# Substitutions in a minibinder against an Enterobacter DUF3828 protein

The target is a DUF3828 domain-containing protein from Enterobacter.

Target sequence: MKNILLLLFLFSSSTMAGYSDPIERAVAFNSWYVNQINKDAFPITDSNEIDKYVTASTMKKLRHAQDPRYAEEEFYDADMFLKAQYVGDDWAQNITAVAGDTDPVCVNVYIAFGKKQDHVVIDCMVKENNLWKVQSVSNAEFTRNLAVAN

Starting minibinder: MSEEEEAKRKAVNLLLRIIKAKFKSLGMEPPPEEELREMLEEHADELLEAMNSDADITDVELVSPDGKFRFIYIFYNKRKEVNVEIEELEQ

The predicted pose of the binder on its target:
Amino acid sequence: MKNILLLLFLFSSSTMAGYSDPIERAVAFNSWYVNQINKDAFPITDSNEIDKYVTASTMKKLRHAQDPRYAEEEFYDADMFLKAQYVGDDWAQNITAVAGDTDPVCVNVYIAFGKKQDHVVIDCMVKENNLWKVQSVSNAEFTRNLAVAN
Amino acid sequence: MSEEEEAKRKAVNLLLRIIKAKFKSLGMEPPPEEELREMLEEHADELLEAMNSDADITDVELVSPDGKFRFIYIFYNKRKEVNVEIEELEQ
Repeated sequence: MKNILLLLFLFSSSTMAGYSDPIERAVAFNSWYVNQINKDAFPITDSNEIDKYVTASTMKKLRHAQDPRYAEEEFYDADMFLKAQYVGDDWAQNITAVAGDTDPVCVNVYIAFGKKQDHVVIDCMVKENNLWKVQSVSNAEFTRNLAVAN
Repeated sequence: MSEEEEAKRKAVNLLLRIIKAKFKSLGMEPPPEEELREMLEEHADELLEAMNSDADITDVELVSPDGKFRFIYIFYNKRKEVNVEIEELEQ
């Protein structure tokens, strides 16, 4: 079993590269965001910390939507990032990237919430100032091909 | 305030918003907000259990304090969404 020690030595450096990885960035954002919601924070307006994770153009739209002059017709019943009206009690400890693909605009990261992994969103990740950030979020259920007849 | 009390407060605030919006969408005059809040607070343990259940769909049936309405909160637990149905009760 002489080769096991060499494999363990190689693990120590990979964590630093993870923050440039769109998958690890998407997981980090969702973990941070769920914890903010669980603490009854409103991250869109409470501070600039969300700007580390979400693109400037998306944050401009979301902050604009919070202005009372524009807000009535632009309310979102479900949270824009979580695609949910409330957080499951096991979500904060169970956020997992379960799939990914790439299109001309995004690296798409599929994030599952909860131990059952039955709530899935798709984070459209783009690079802004050399950091992977969330541009948009869609519900995996809404991305199914409606043209498929059965 | 404890984490449990915070969770109850957040659940009551959400469910109050949902039922007020439902009354508005139906063109109906809601009971006073404080009566609805008290009803929800009285049943907060049951509501939280339903909201966090492993079942795909759960519901909680409540009667308004004045006895004029039955409310059925329906929780879609995979997508973490809630609906409420409002039934006027006979006088």

All structures and outcomes here come from a prediction model rather than from measurement, and real binding may differ.

## Round 1: I18L and V82L

Binder Ile18, in the first helix, grazes target Gln85, while Val82, in the third strand, hydrogen-bonds to Gln85 through its backbone. Replacing both with leucine is predicted to be severely damaging.

The model cannot place the variant reliably. Leucine branches farther from the backbone than either original residue and may fit poorly, but neither substitution can be blamed individually. The starting design remains the running best.

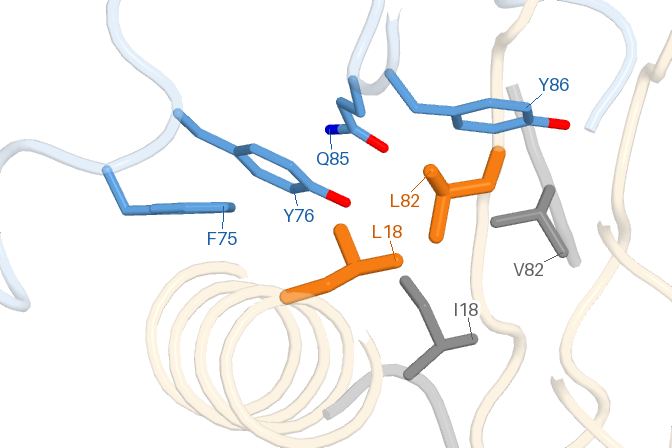
I18L and V82L near target Phe75, Tyr76, Gln85 and Tyr86, with old side chains in gray, new ones in orange and target residues in blue. Each close-up shows one of several predicted models, with close polar atoms joined by dashes; the discussion ignores those that don't recur across predictions.

## Round 2: K80R

Binder Lys80, in the third strand, forms a backbone-to-backbone hydrogen bond with target Gln85 and lies against Tyr86, Gly88 and Trp91. Arginine here is predicted to impair binding.

No dependable complex emerges, and lysine stays. Since the charge is preserved, shape is the likelier cause: a broad guanidinium group may not fit where the slender lysine does.

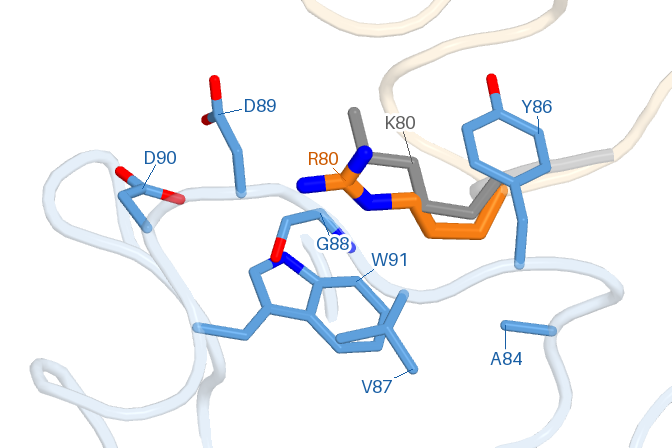
K80R overlaid on the earlier pose, with target Tyr86, Gly88 and Trp91.

## Round 3: F75L

The binder's own Phe75, in the second strand, rests against target Tyr86. With leucine in its place, the design is far less likely to bind, by the model.

Its position on the target becomes uncertain. Leucine is hydrophobic but smaller and lacks a flat ring, so it probably supports Tyr86 less well. The phenylalanine is retained.

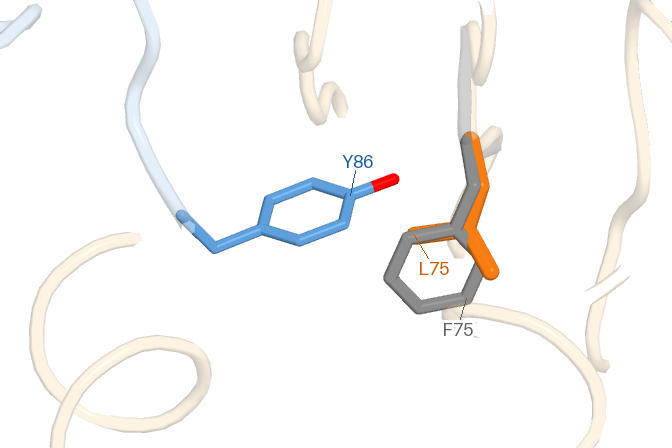
F75L superimposed on the earlier pose beside target Tyr86.

## Round 4: E6R

Glu6, in the binder's first helix, sits close to target Asp40, which is also negatively charged. The substitution is predicted to be advantageous.

Arg6 forms a salt bridge with Asp40 and packs against it and target Lys39. Turning repulsion into attraction probably explains the gain. E6R is carried forward in the new running best.

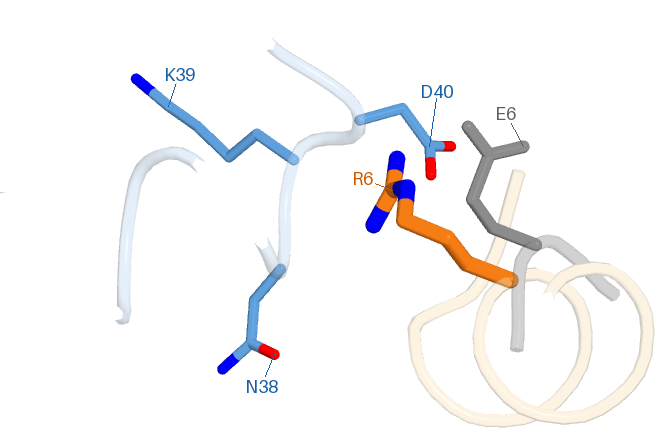
E6R with target Asn38, Lys39 and Asp40.

## Round 5: Y76F

Binder Tyr76, in the second strand, makes only glancing contact with target Tyr86. Phenylalanine is predicted to be tolerated, leaving binding about the same.

The new ring brushes Tyr86 just as lightly, suggesting that the hydroxyl contributes little. The running best keeps its tyrosine.

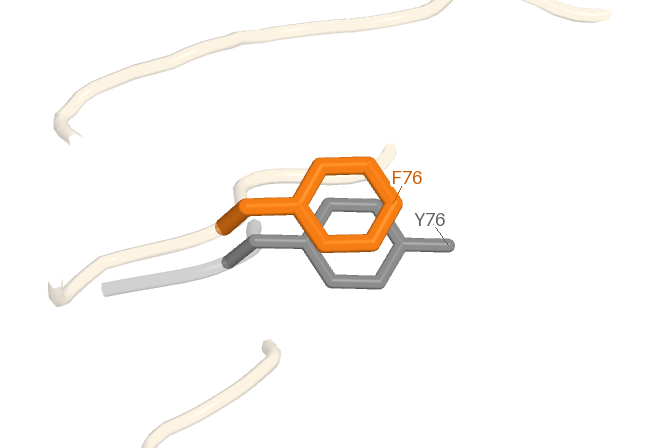
Y76F, with no target residue near enough to be drawn.

## Round 6: R17I and D54E

Binder Arg17, in the first helix, lightly touches target Phe75 and Tyr76, and Asp54, in a loop, hydrogen-bonds through its backbone to target Lys116. Together, the substitutions are predicted to impair binding greatly.

The model finds no convincing arrangement, and both are dropped. Isoleucine removes a long, charged side chain, while glutamate might disturb the loop's shape, but their effects cannot be separated.

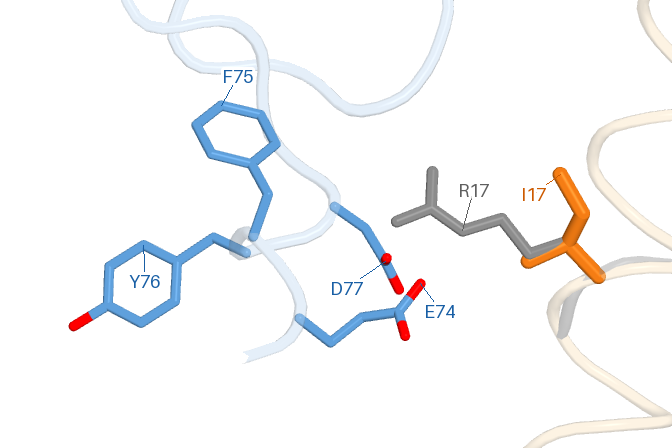
R17I laid over the earlier pose, with target Glu74, Phe75, Tyr76 and Asp77.

## Round 7: K80I and V82I

Binder Lys80 and Val82 both make backbone hydrogen bonds to target Gln85, and Lys80 also contacts Tyr86 and Trp91. The double isoleucine variant is much less likely to bind, by the model.

It has no well-defined binding mode and is set aside. Isoleucine generally suits strands, so side-chain fit is a more plausible problem, though this round cannot say at which position.

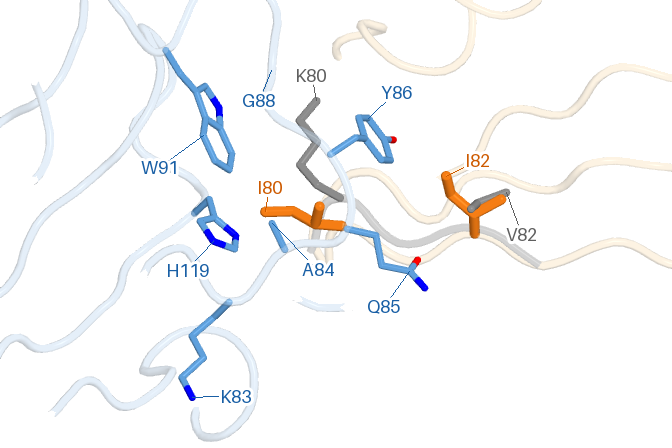
K80I and V82I overlaid on the earlier pose, near target Gln85, Tyr86 and Trp91.

## Round 8: L14R

Leu14 extends from the binder's first helix to pack against target Tyr86. The prediction is that arginine is highly damaging.

The complex can no longer be modelled with confidence. Burying a charge at this hydrophobic contact is probably costly, and Leu14 stays.

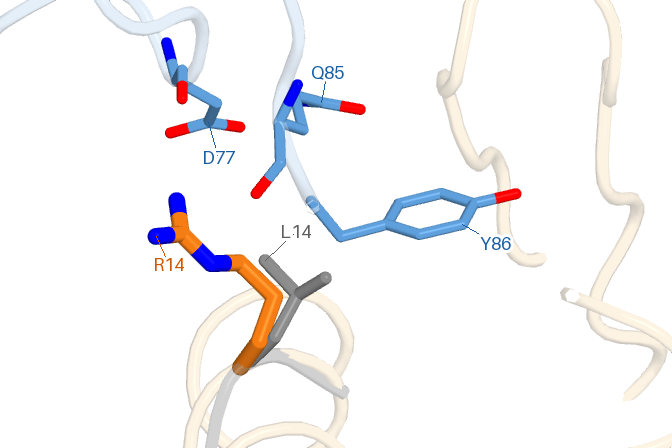
L14R superimposed on the earlier pose, with target Asp77, Gln85 and Tyr86.

## Round 9: K80I

Binder Lys80, bonded to the backbone of target Gln85 and lying along Tyr86 and Trp91, now changes alone. This is predicted to impair binding severely.

Again the placement is unreliable, so K80I is enough to cause a loss like that in round 7. The shorter, branched isoleucine probably cannot match lysine's reach along the aromatic rings. The running best is unchanged.

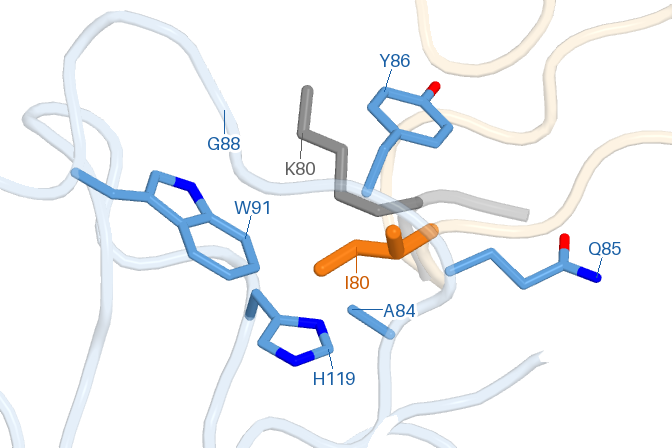
K80I laid over the earlier pose, with target Gln85, Tyr86 and Trp91.

## Round 10: E81F

Binder Glu81, in the third strand, packs against target Gln85. By the model, phenylalanine makes the design far less likely to bind.

No trustworthy complex is available to show why. A rigid, nonpolar ring may be a poor neighbour for the polar glutamine, and the substitution is discarded.

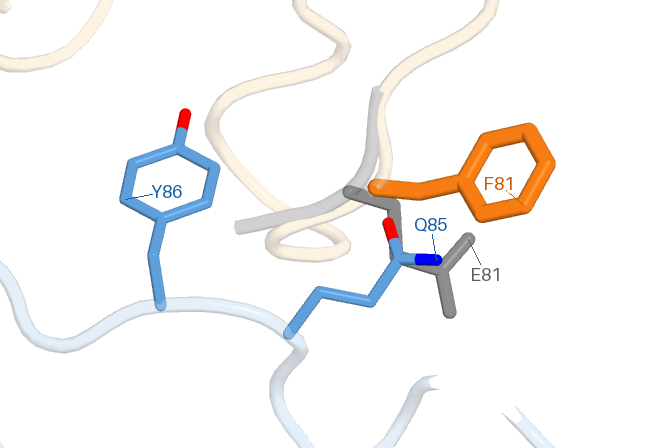
E81F overlaid on the earlier pose beside target Gln85 and Tyr86.

## Round 11: K80Y

Tyrosine replaces binder Lys80, which contacts target Tyr86 and Trp91 and pairs with the Gln85 backbone. The substitution is predicted to be very damaging.

The model settles on no clear pose, so lysine remains. Arginine, isoleucine and tyrosine all fare worse, suggesting that this site needs lysine's combination of a narrow, flexible chain and a small charged tip.

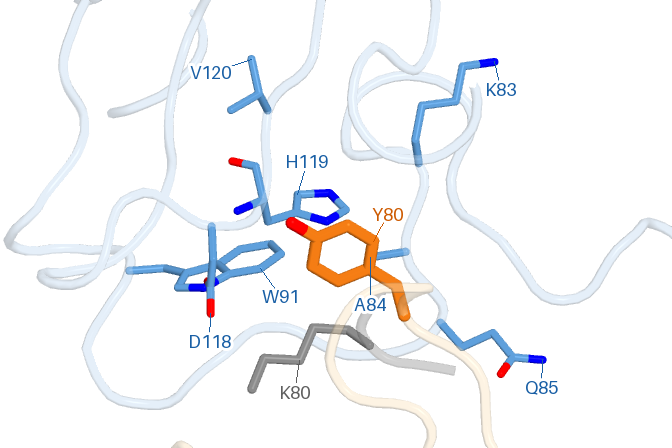
K80Y superimposed on the earlier pose, with target Gln85, Trp91 and His119.

## Round 12: L14K

Binder Leu14, the helical contact with target Tyr86, becomes lysine. Binding is predicted to be greatly impaired.

As with arginine, the binder cannot be positioned with any certainty. Both results point to a need for compact hydrophobic packing here, and leucine is kept.

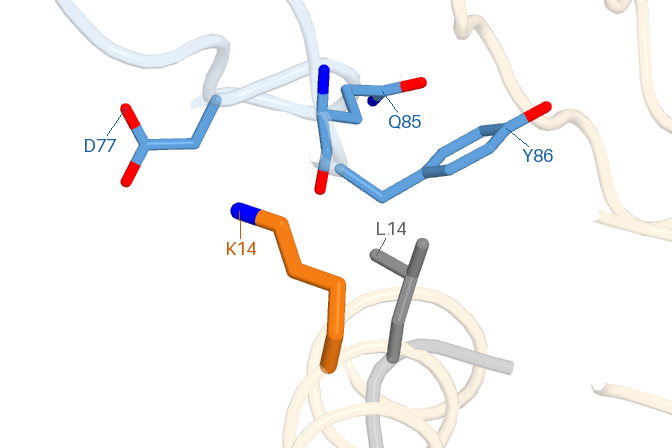
L14K with target Asp77, Gln85 and Tyr86.

## Round 13: R79Q

Arg79, in a binder loop, only skims target Lys83, Ala84 and His119. Glutamine is predicted to improve binding.

Gln79 keeps the same faint contacts, and elsewhere a salt bridge between binder Lys10 and target Asp40 is lost, so the contacts do not explain the gain. Removing a positive charge near Lys83 may help. R79Q joins E6R in the running best.

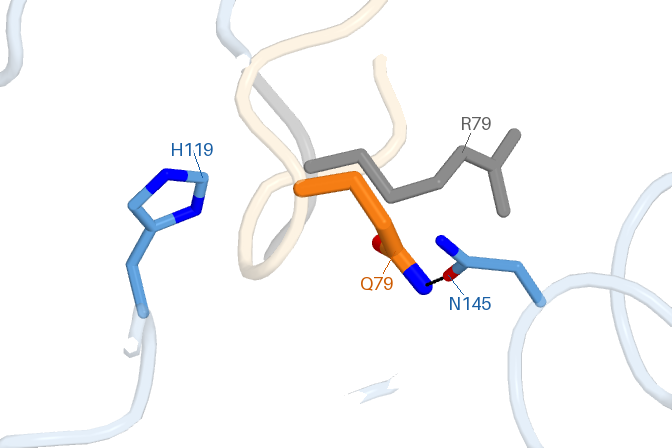
R79Q with target His119 and Asn145.

## Round 14: K10R

Binder Lys10, in the first helix, hydrogen-bonds to the backbone of target Ile37 and lies against Asp40. With arginine, the design is more likely to bind, by the model.

Arg10 hydrogen-bonds to the backbone of target Asn38 instead, packs against Asn38 and Asp40, and restores the Asp40 salt bridge. Binder Arg6 also gains a bond to the Asn38 backbone, while losing contact with Lys39. The guanidinium group probably helps by engaging a carbonyl and a carboxylate at once. K10R is carried forward.

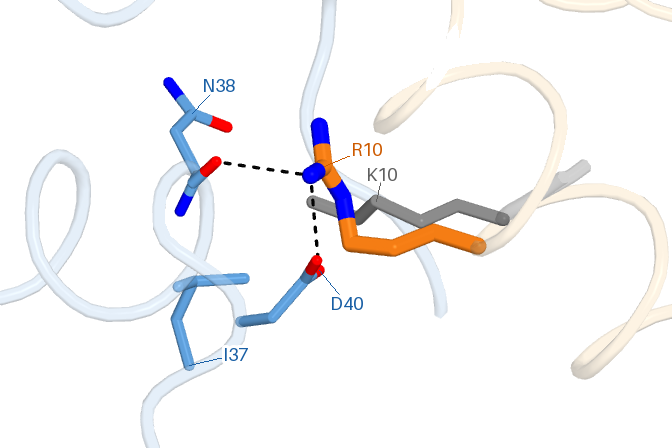
K10R with target Ile37, Asn38 and Asp40.

## Round 15: I18S and K78I

In the running best, binder Ile18 rests on target Tyr76. Binder Lys78, in a loop, packs against target Asp118 and hydrogen-bonds through its backbone to His119. The pair of substitutions is predicted to be advantageous.

Ser18 contacts target Phe75 instead, while Ile78 preserves the lysine's contacts. Binder Arg6 regains Lys39, and Arg10 adds packing and a hydrogen bond to the backbone at Ile37. The smaller serine may let the helix settle differently, but neither substitution can be credited alone. Both are kept.

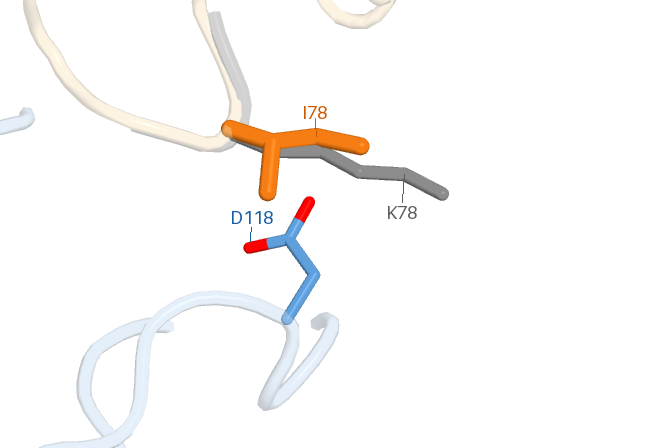
K78I beside target Asp118.

## The final design

The best design overall carries E6R, K10R, I18S, K78I and R79Q. Its interface is modelled with confidence, and it is predicted to be far more likely to bind than the starting design.

Final sequence: MSEEERAKRRAVNLLLRSIKAKFKSLGMEPPPEEELREMLEEHADELLEAMNSDADITDVELVSPDGKFRFIYIFYNIQKEVNVEIEELEQ

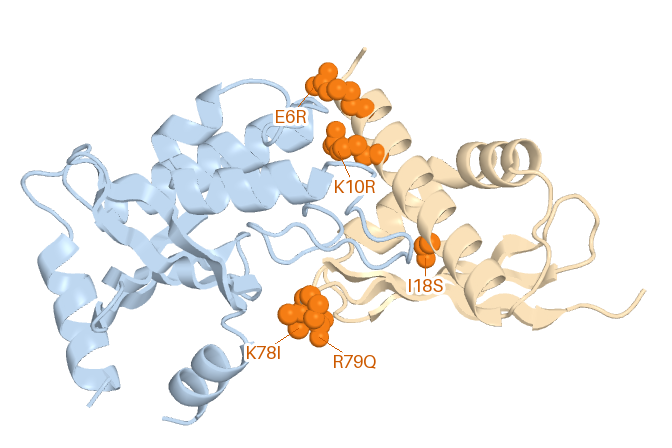
The final complex, with the target in pale blue, the binder in pale orange and side chains that differ from the start as orange spheres.

## What this target wants from a binder

The predictions favor a close-fitting surface around target Tyr86, made from binder Leu14, Met51 and an aromatic Phe75, with a hydrogen bond from Asn77. Beside it, binder Lys80 and Val82 hold target Gln85 through backbone hydrogen bonds, with a slender lysine preferred at 80 and glutamate preferred to phenylalanine at 81.

Near target Asp40 and the backbone of Ile37 and Asn38, the model favors arginines at binder positions 6 and 10. It prefers neutral glutamine to arginine at 79, and serine at 18 with isoleucine at 78 as a pair. Binder Arg17, Ser18 and Ala21 cover target Phe75, while the binder's Asn52 reaches Asp89, and its Asp54 and Asp56 engage Lys116.

The predictions argue against a negative charge facing Asp40, a positive charge at binder position 14, a smaller aliphatic residue at 75, and broad or branched side chains at 80.